Engineer: The target is the energy transducer TonB from Myroides odoratimimus: MHKVVANSLSNEVSVLTDKKHAKYPGHFMNDFVKAFYKNNQEIETEETELSFTINFTVTDSGQVDNITVPGITDSSISEEVVRTVKSLKKWKPATEGKTAIASRYSVPFYINVSILEV

The starting minibinder is: QKLKKKKITVYASLPEPMKKYDPNNEEDLEDAWDLAEDFGGENLTVTKEEFREKLEKVNKGEEPDFQFKFEFEFQ

The predicted pose of the binder on its target:
């Protein structure tokens, strides 16, 4: 560990930093919120705040698995979050050099829902 | 007649990546920026230069993680 720091003044240690994160085709947050709302328009929420984290793995084939949503106590909501993430577009997997690898992400959300009456 | 719309405001932070990014390494900065763009898109409120500075502060523990704000209206 102590020799891995790429602090070289002008030299790149590209081998030690050639990992690239998984790439979502599009904008993940926009796609997630739109899909979640479309599937859950009947969820009764009265100007509420939701705070949770979505943990998930993008596999070396670009699939999403091992999804957990700590912070949500309502199982129907957490199940819908999981279903929503699985319904989104396939990812381009993370890479190490030219090799696809699995990678894991934690995305903290804070959602405020307000009801607007016309 | 019942006319209601929902406004959903989402705050999100930069996802925790596989590694800690060094904002002074240009490849790291590009990867971290690409990750932020993947998640925030046109709702990012910072320039790439501002992102580098905030990432330095976050890595040092001088600021909390980034928050990106998104607003959606639904019928």
């Amino acid at each position: 560990m102590h020799k891995v720091v790429a602090n070289s003044l002008s030299n790149e240690v590209s081998v030690l930093t050639d990992k690239k994160h998984a790439k979502y085709p599009g904008h993940f947050m926009n796609d997630f919120v739109k899909a979640f709302y479309k599937n859950n328009q009947e969820i009764e929420t009265e100007e509420t705040e939701l705070s949770f984290t979505i943990n998930f793995t993008v596999t070396d084939s670009g699939q999403v698995d091992n999804i957990t949503v700590p912070g949500i106590t309502d199982s129907s909501i957490s199940e819908e979050v999981v279903r929503t993430v699985k319904s989104l577009k396939k990812w381009k997997p993370a890479t190490e050099g030219k090799t696809a690898i699995a990678s894991r992400y934690s995305v903290p959300f804070y959602i405020n829902v307000s009801i607007l009456e016309v | 007649q019942k006319l209601k719309k929902k406004k959903i405001t989402v705050y999100a932070s930069l996802p925790e990546p596989m590694k800690k990014y060094d904002p002074n390494n240009e490849e790291d900065l590009e990867d971290a920026w690409d990750l932020a763009e993947d998640f925030g898109g046109e709702n990012l409120t910072v320039t790439k230069e501002e992102f580098r500075e905030k990432l330095e502060k976050v890595n040092k523990g001088e600021e909390p993680d980034f928050q990106f704000k998104f607003e959606f209206e639904f019928q």

All structures and effects on binding here are computed predictions, not measurements.

What does K6I/K7L/D38E do to the binder?

Analyst: Binder Lys6 touches target Tyr37, Ile43 and Ile115, Lys7 lies along target Ser114 and Leu116, and helix residue Asp38 salt-bridges target Lys23. Computed binding goes up, making this the parent sequence. Ile6 adds target Glu44, Leu7 keeps the old contacts, and Glu38 loses the bridge. Isoleucine plausibly suits the strand and its nonpolar neighbours, though no swap is isolated.

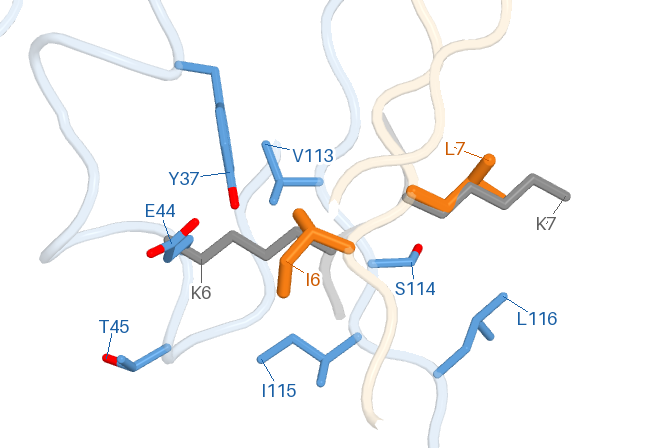
K6I/K7L near target Tyr37, Ile115 and Leu116, with old side chains gray, new ones orange and target residues blue. In every panel, a dashed line is a polar contact in that particular model; the description keeps to bonds found in a majority of the models.

Engineer: What about I8P/D34S?

Analyst: Binder Ile8 sits against target Val33, Tyr37 and Val113, while Asp34 has no stable partner. The candidate is predicted to bind far worse, with no reliable placement. Proline lacks a backbone NH and probably distorts the binder's first strand.

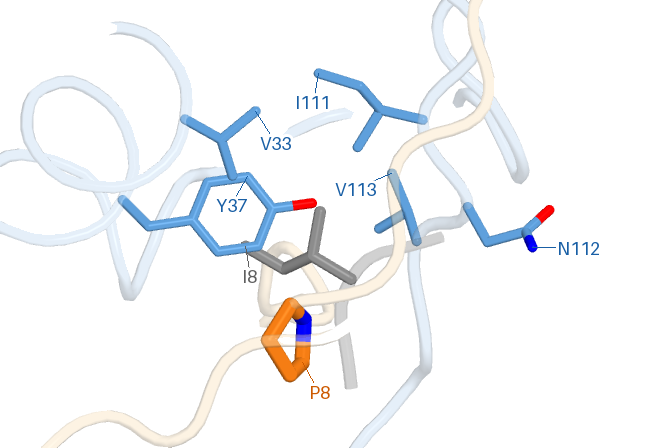
I8P near target Val33, Tyr37 and Val113.

Engineer: And V10E/F72L?

Analyst: Binder Val10 touches target Met29, Phe109 and Ile111, and Phe72, on the second strand, covers target Met29, Asn30 and Val33. Computed binding goes down, and the docking becomes uncertain. Burying a charge among nonpolar residues is a likely cost.

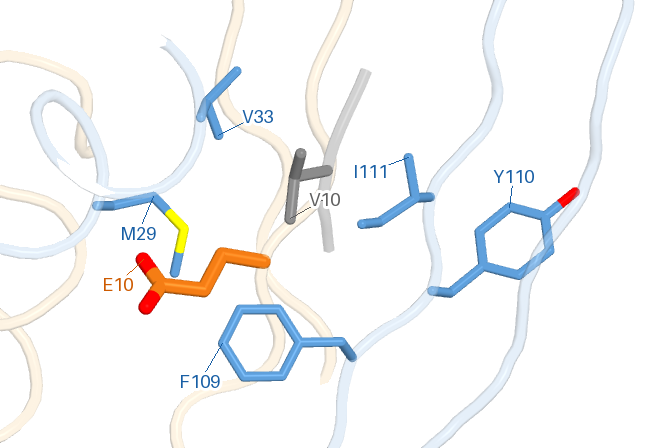
V10E laid onto the parent's pose, near target Met29, Phe109 and Ile111.

Engineer: How does I8E/E16Y fare?

Analyst: Binder Ile8 occupies that same nonpolar patch, and loop residue Glu16 grazes target Arg104 through Ser106. This is predicted to bind worse, again without a dependable pose. Glutamate at 8 would probably shed water with little compensation.

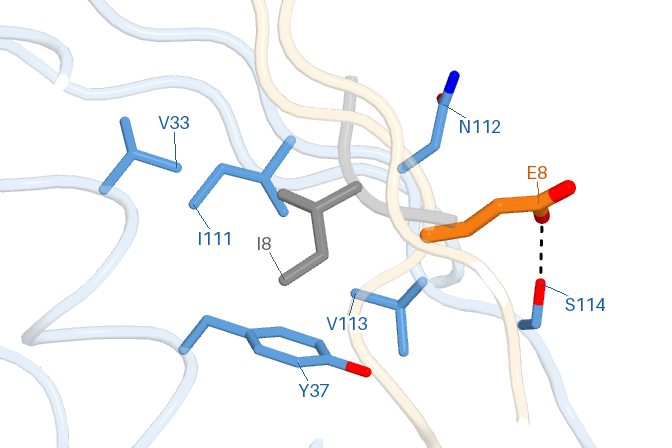
I8E near target Val33, Tyr37 and Val113.

Engineer: What happens with E16F/E38D/F70G/F72Y?

Analyst: Binder Glu16 is peripheral, Glu38 touches target Lys23, and Phe70 and Phe72 both meet target Met29. Computed binding goes up, and all four swaps carry forward. Phe16 bonds through its backbone to target Ser106, Asp38 restores the salt bridge, and Tyr72 hydrogen-bonds to target Asn30. These polar links may outweigh Gly70's reduced contact.

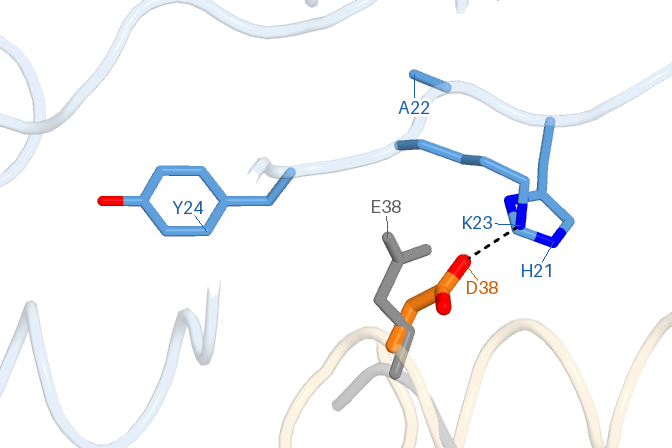
E38D near target His21 and Lys23.

Engineer: What about K5D/D31E?

Analyst: Binder Lys5 pairs its backbone with target Leu116 and touches target Val118, while Asp31 brushes target His21. Computed binding stays about level, so the parent sequence stands. Asp5 retains the pairing and Glu31 remains marginal, suggesting neither side chain matters much.

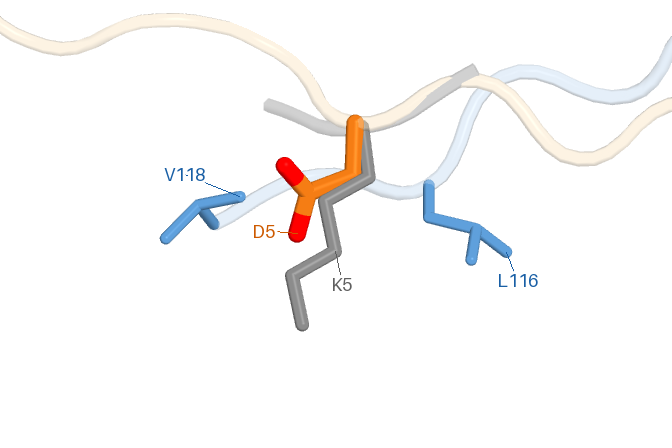
K5D near target Leu116 and Val118.

Engineer: And I8V/F16S?

Analyst: Binder Ile8 meets target Tyr37 and Val113, and Phe16 has its backbone bond to target Ser106. Predicted binding is essentially unchanged, and the swaps are dropped. Both replacements keep those contacts. Valine apparently supplies enough nonpolar surface, and a backbone bond needs no aromatic ring.

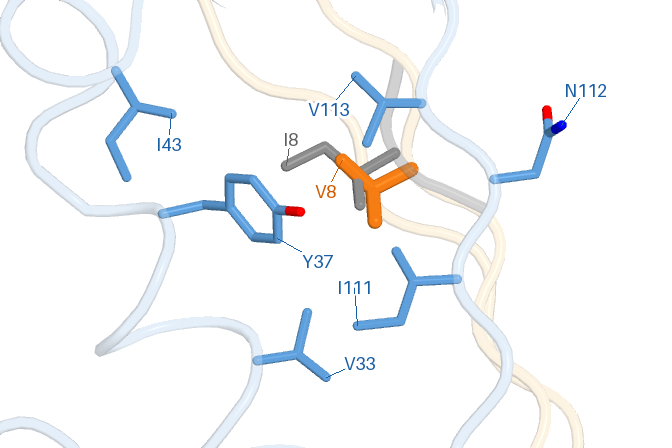
I8V near target Tyr37 and Val113.

Engineer: What does I6P/L14F/E42K/K69A do?

Analyst: Binder Ile6 rests on target Tyr37, Glu44 and Ile115, and Glu42 touches target His27 and hydrogen-bonds to target Asn30. Leu14 and Lys69 make only glancing contact. Computed binding goes down. Pro6 and Lys42 hardly engage the target, so a disturbed strand, the lost hydrogen bond, or both could be responsible.

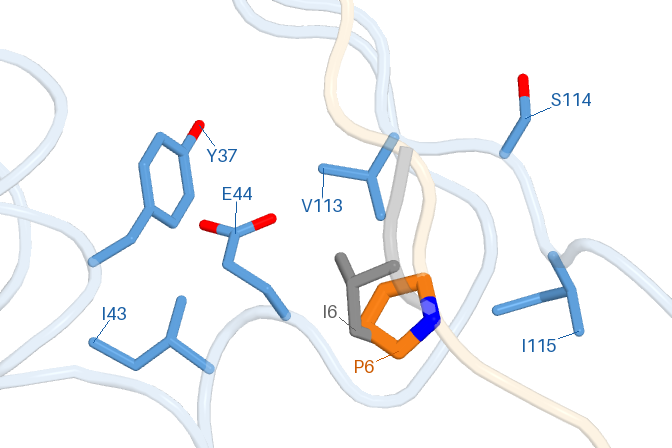
I6P near target Tyr37, Glu44 and Ile115.

Engineer: How about Y11R/G40S?

Analyst: Binder Tyr11 meets target Tyr110 through both backbone and side chain, while Gly40 has no lasting contact. The candidate is predicted to bind worse. Arg11 keeps both interactions, but binder Phe39 loses its backbone bonds to target Phe28 and Met29. Ser40 may constrain the neighbouring backbone, or arginine may fit less well than a ring.

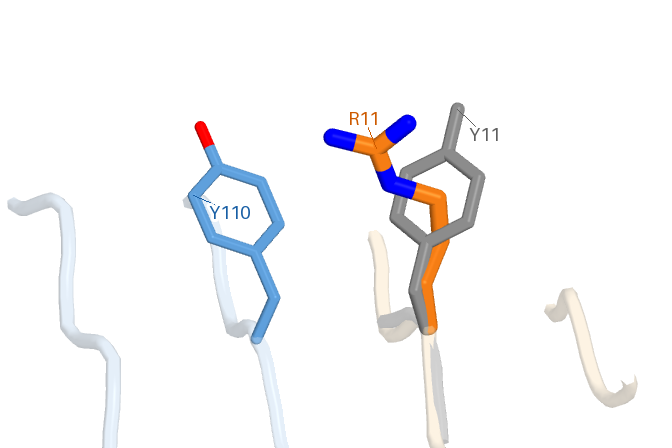
Y11R beside target Tyr110.

Engineer: And I6F/K69R?

Analyst: Binder Ile6 touches target Tyr37, Glu44 and Ile115, and Lys69 skims target Met29. Computed binding holds roughly steady, leaving the parent sequence in place. Phe6 gives up target Tyr37 but reaches Ile43, Thr45 and Val113, perhaps an even trade. Arg69 stays peripheral.

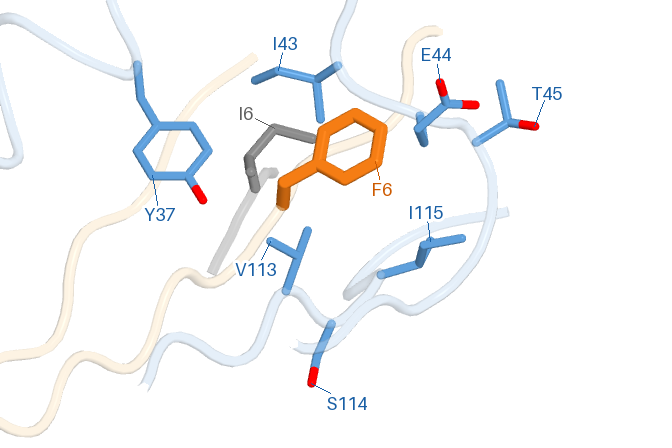
I6F near target Tyr37, Ile43 and Ile115.

Engineer: What comes of Y11M/M18P/Y72F/F74L?

Analyst: Binder Tyr11 lies on target Tyr110, Met18 grazes target Arg104, Tyr72 hydrogen-bonds to target Asn30, and Phe74 covers target Lys34 and Tyr37. Computed binding goes down sharply. Phe72 cannot make that bond and Leu74 loses target Lys34, while Met11 and Pro18 keep their predecessors' contacts. Several losses may add up, but the contacts don't fully explain the drop.

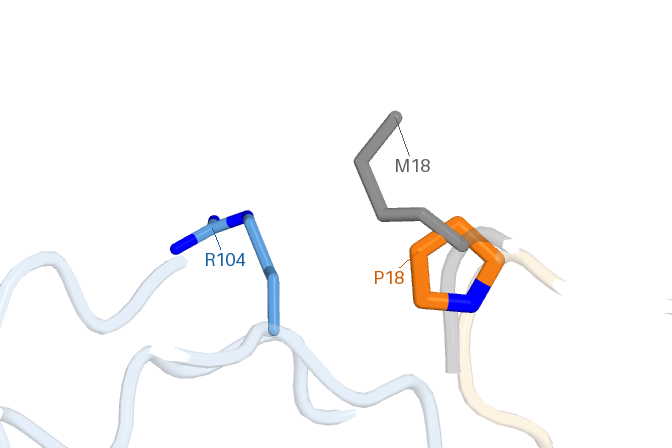
M18P near target Arg104.

Engineer: What about S13E/F39M?

Analyst: Binder Ser13 bonds through its backbone to target Pro108. Phe39, on the helix, nestles among target Phe28, Met29, Val107 and Phe109. This is predicted to bind worse. Glu13 loses steady contact and Met39 retains only target Phe28, suggesting that a flexible chain fills this pocket less well than a ring.

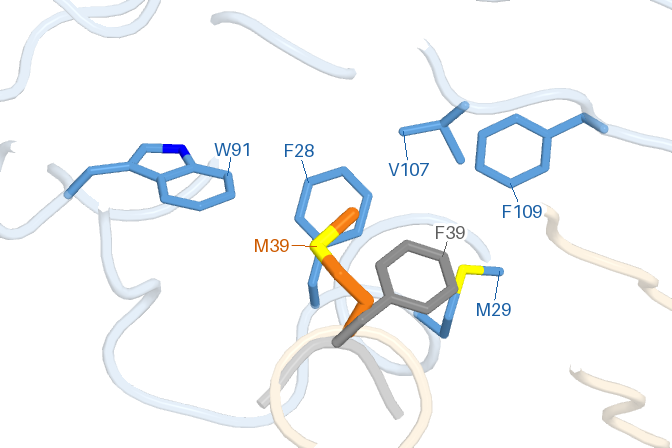
F39M near target Phe28, Met29, Val107 and Phe109.

Engineer: And L7K/I8L?

Analyst: Binder Leu7 runs along target Ser114 and Leu116, and Ile8 touches target Tyr37 and Val113. The candidate is predicted to bind better and becomes the parent sequence. Lys7 keeps the same contacts, while Leu8 also reaches target Ile111. Leucine's shape may fill the patch better, although the swaps come together.

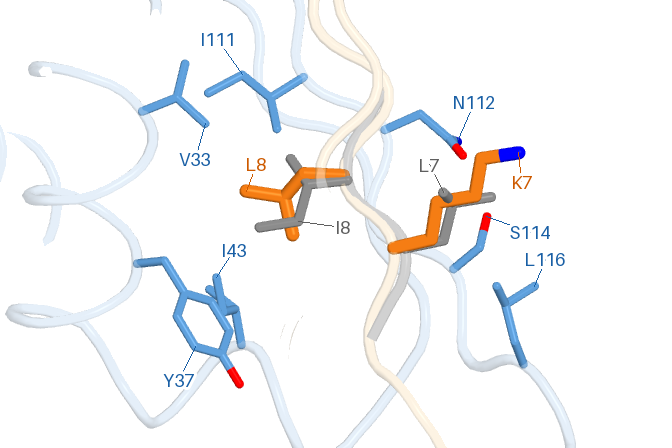
L7K/I8L near target Tyr37, Ile111 and Leu116.

Engineer: How does Y11K/F16I/D38E/F39L fare?

Analyst: Binder Tyr11 pairs with target Tyr110, Phe16 with target Ser106, and Asp38 with target Lys23, while Phe39 fills its pocket. Computed binding goes down steeply. The first three replacements preserve those links, but Leu39 loses target Met29, Val107 and its backbone bonds. That makes position 39 the leading suspect.

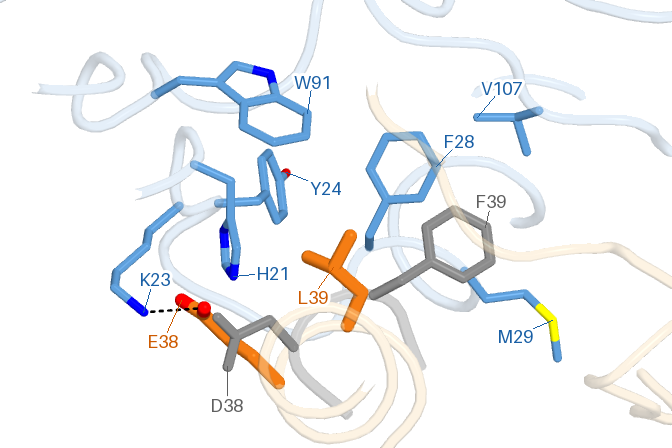
D38E/F39L near target Lys23, Phe28, Met29 and Val107.

Engineer: What does F39T/Y72M do?

Analyst: Binder Phe39 contacts target Phe28, Met29 and Val107, and Tyr72 contacts target Asn30 and Val33. The candidate is predicted to bind far worse, and its position on the target is unresolved. Removing both rings probably strips too much nonpolar contact, along with the tyrosine's hydrogen bond.

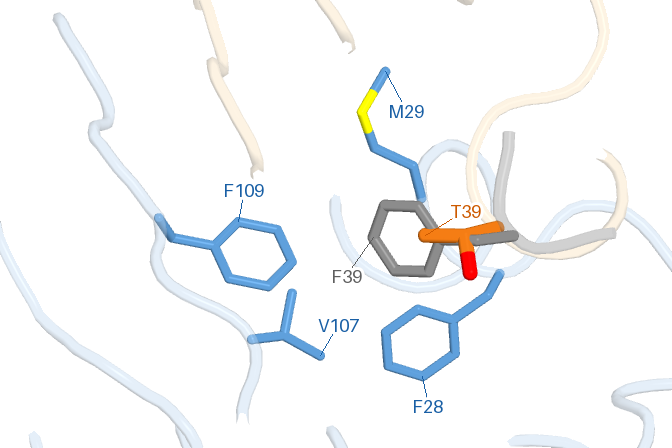
F39T near target Phe28, Met29 and Val107.

Engineer: And P15G/F66Y?

Analyst: In the binder's loops, Pro15 touches target Val107, and Phe66 lies on target Pro108 and Tyr110. Computed binding goes up, and both swaps are kept. Gly15 makes a backbone hydrogen bond to target Ser106, perhaps helped by its flexibility and free NH. Tyr66 keeps the same partners, so its contribution is unclear.

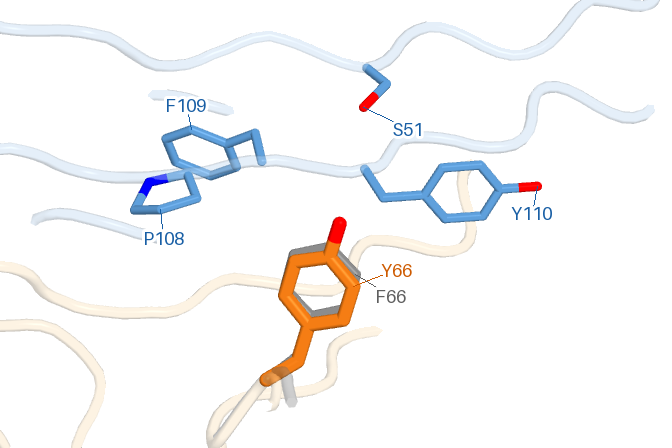
F66Y near target Pro108 and Tyr110.

Engineer: Which design comes out best overall?

Analyst: That one, which is predicted to bind far better than the start. It carries K6I/I8L/P15G/E16F/F66Y/F70G/F72Y, with positions 7 and 38 back at their original residues.

Its sequence is: QKLKKIKLTVYASLGFPMKKYDPNNEEDLEDAWDLAEDFGGENLTVTKEEFREKLEKVNKGEEPDYQFKGEYEFQ

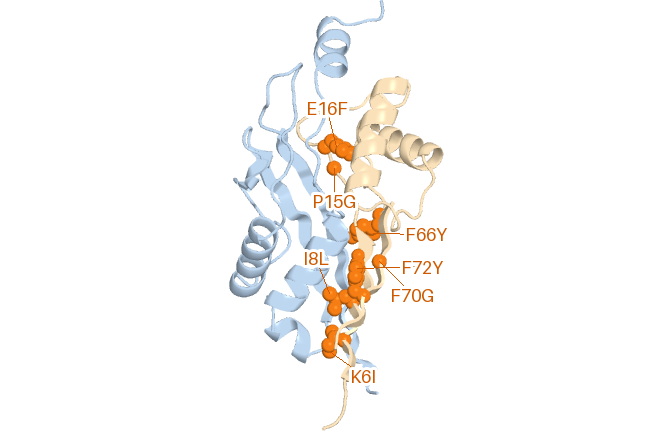
The final complex, with the target pale blue, the binder pale orange and side chains that differ from the start as orange spheres.

Engineer: So what does this target want from a binder?

Analyst: The predictions favor a binder strand, with its flanking loops, that pairs backbone to backbone along target Ser106 to Val118. Nonpolar side chains suit binder positions 6, 8 and 10: isoleucine or phenylalanine at 6, leucine at 8 and valine at 10. Positions 5, 7 and 16 look more tolerant.

Around that strand, the predictions favor binder Phe39 against target Phe28, Met29 and Val107, Tyr11 on target Tyr110, and Tyr72 and Phe74 along the target helix from Asn30 to Tyr37. Binder Asp38 offers a salt bridge to target Lys23, and Gly15 a backbone bond to target Ser106.

They argue against proline in the pairing strand, acidic residues at 8 or 10, and giving up the rings at 11, 39 or 72. Every candidate combines swaps, so these single-position preferences remain inferences.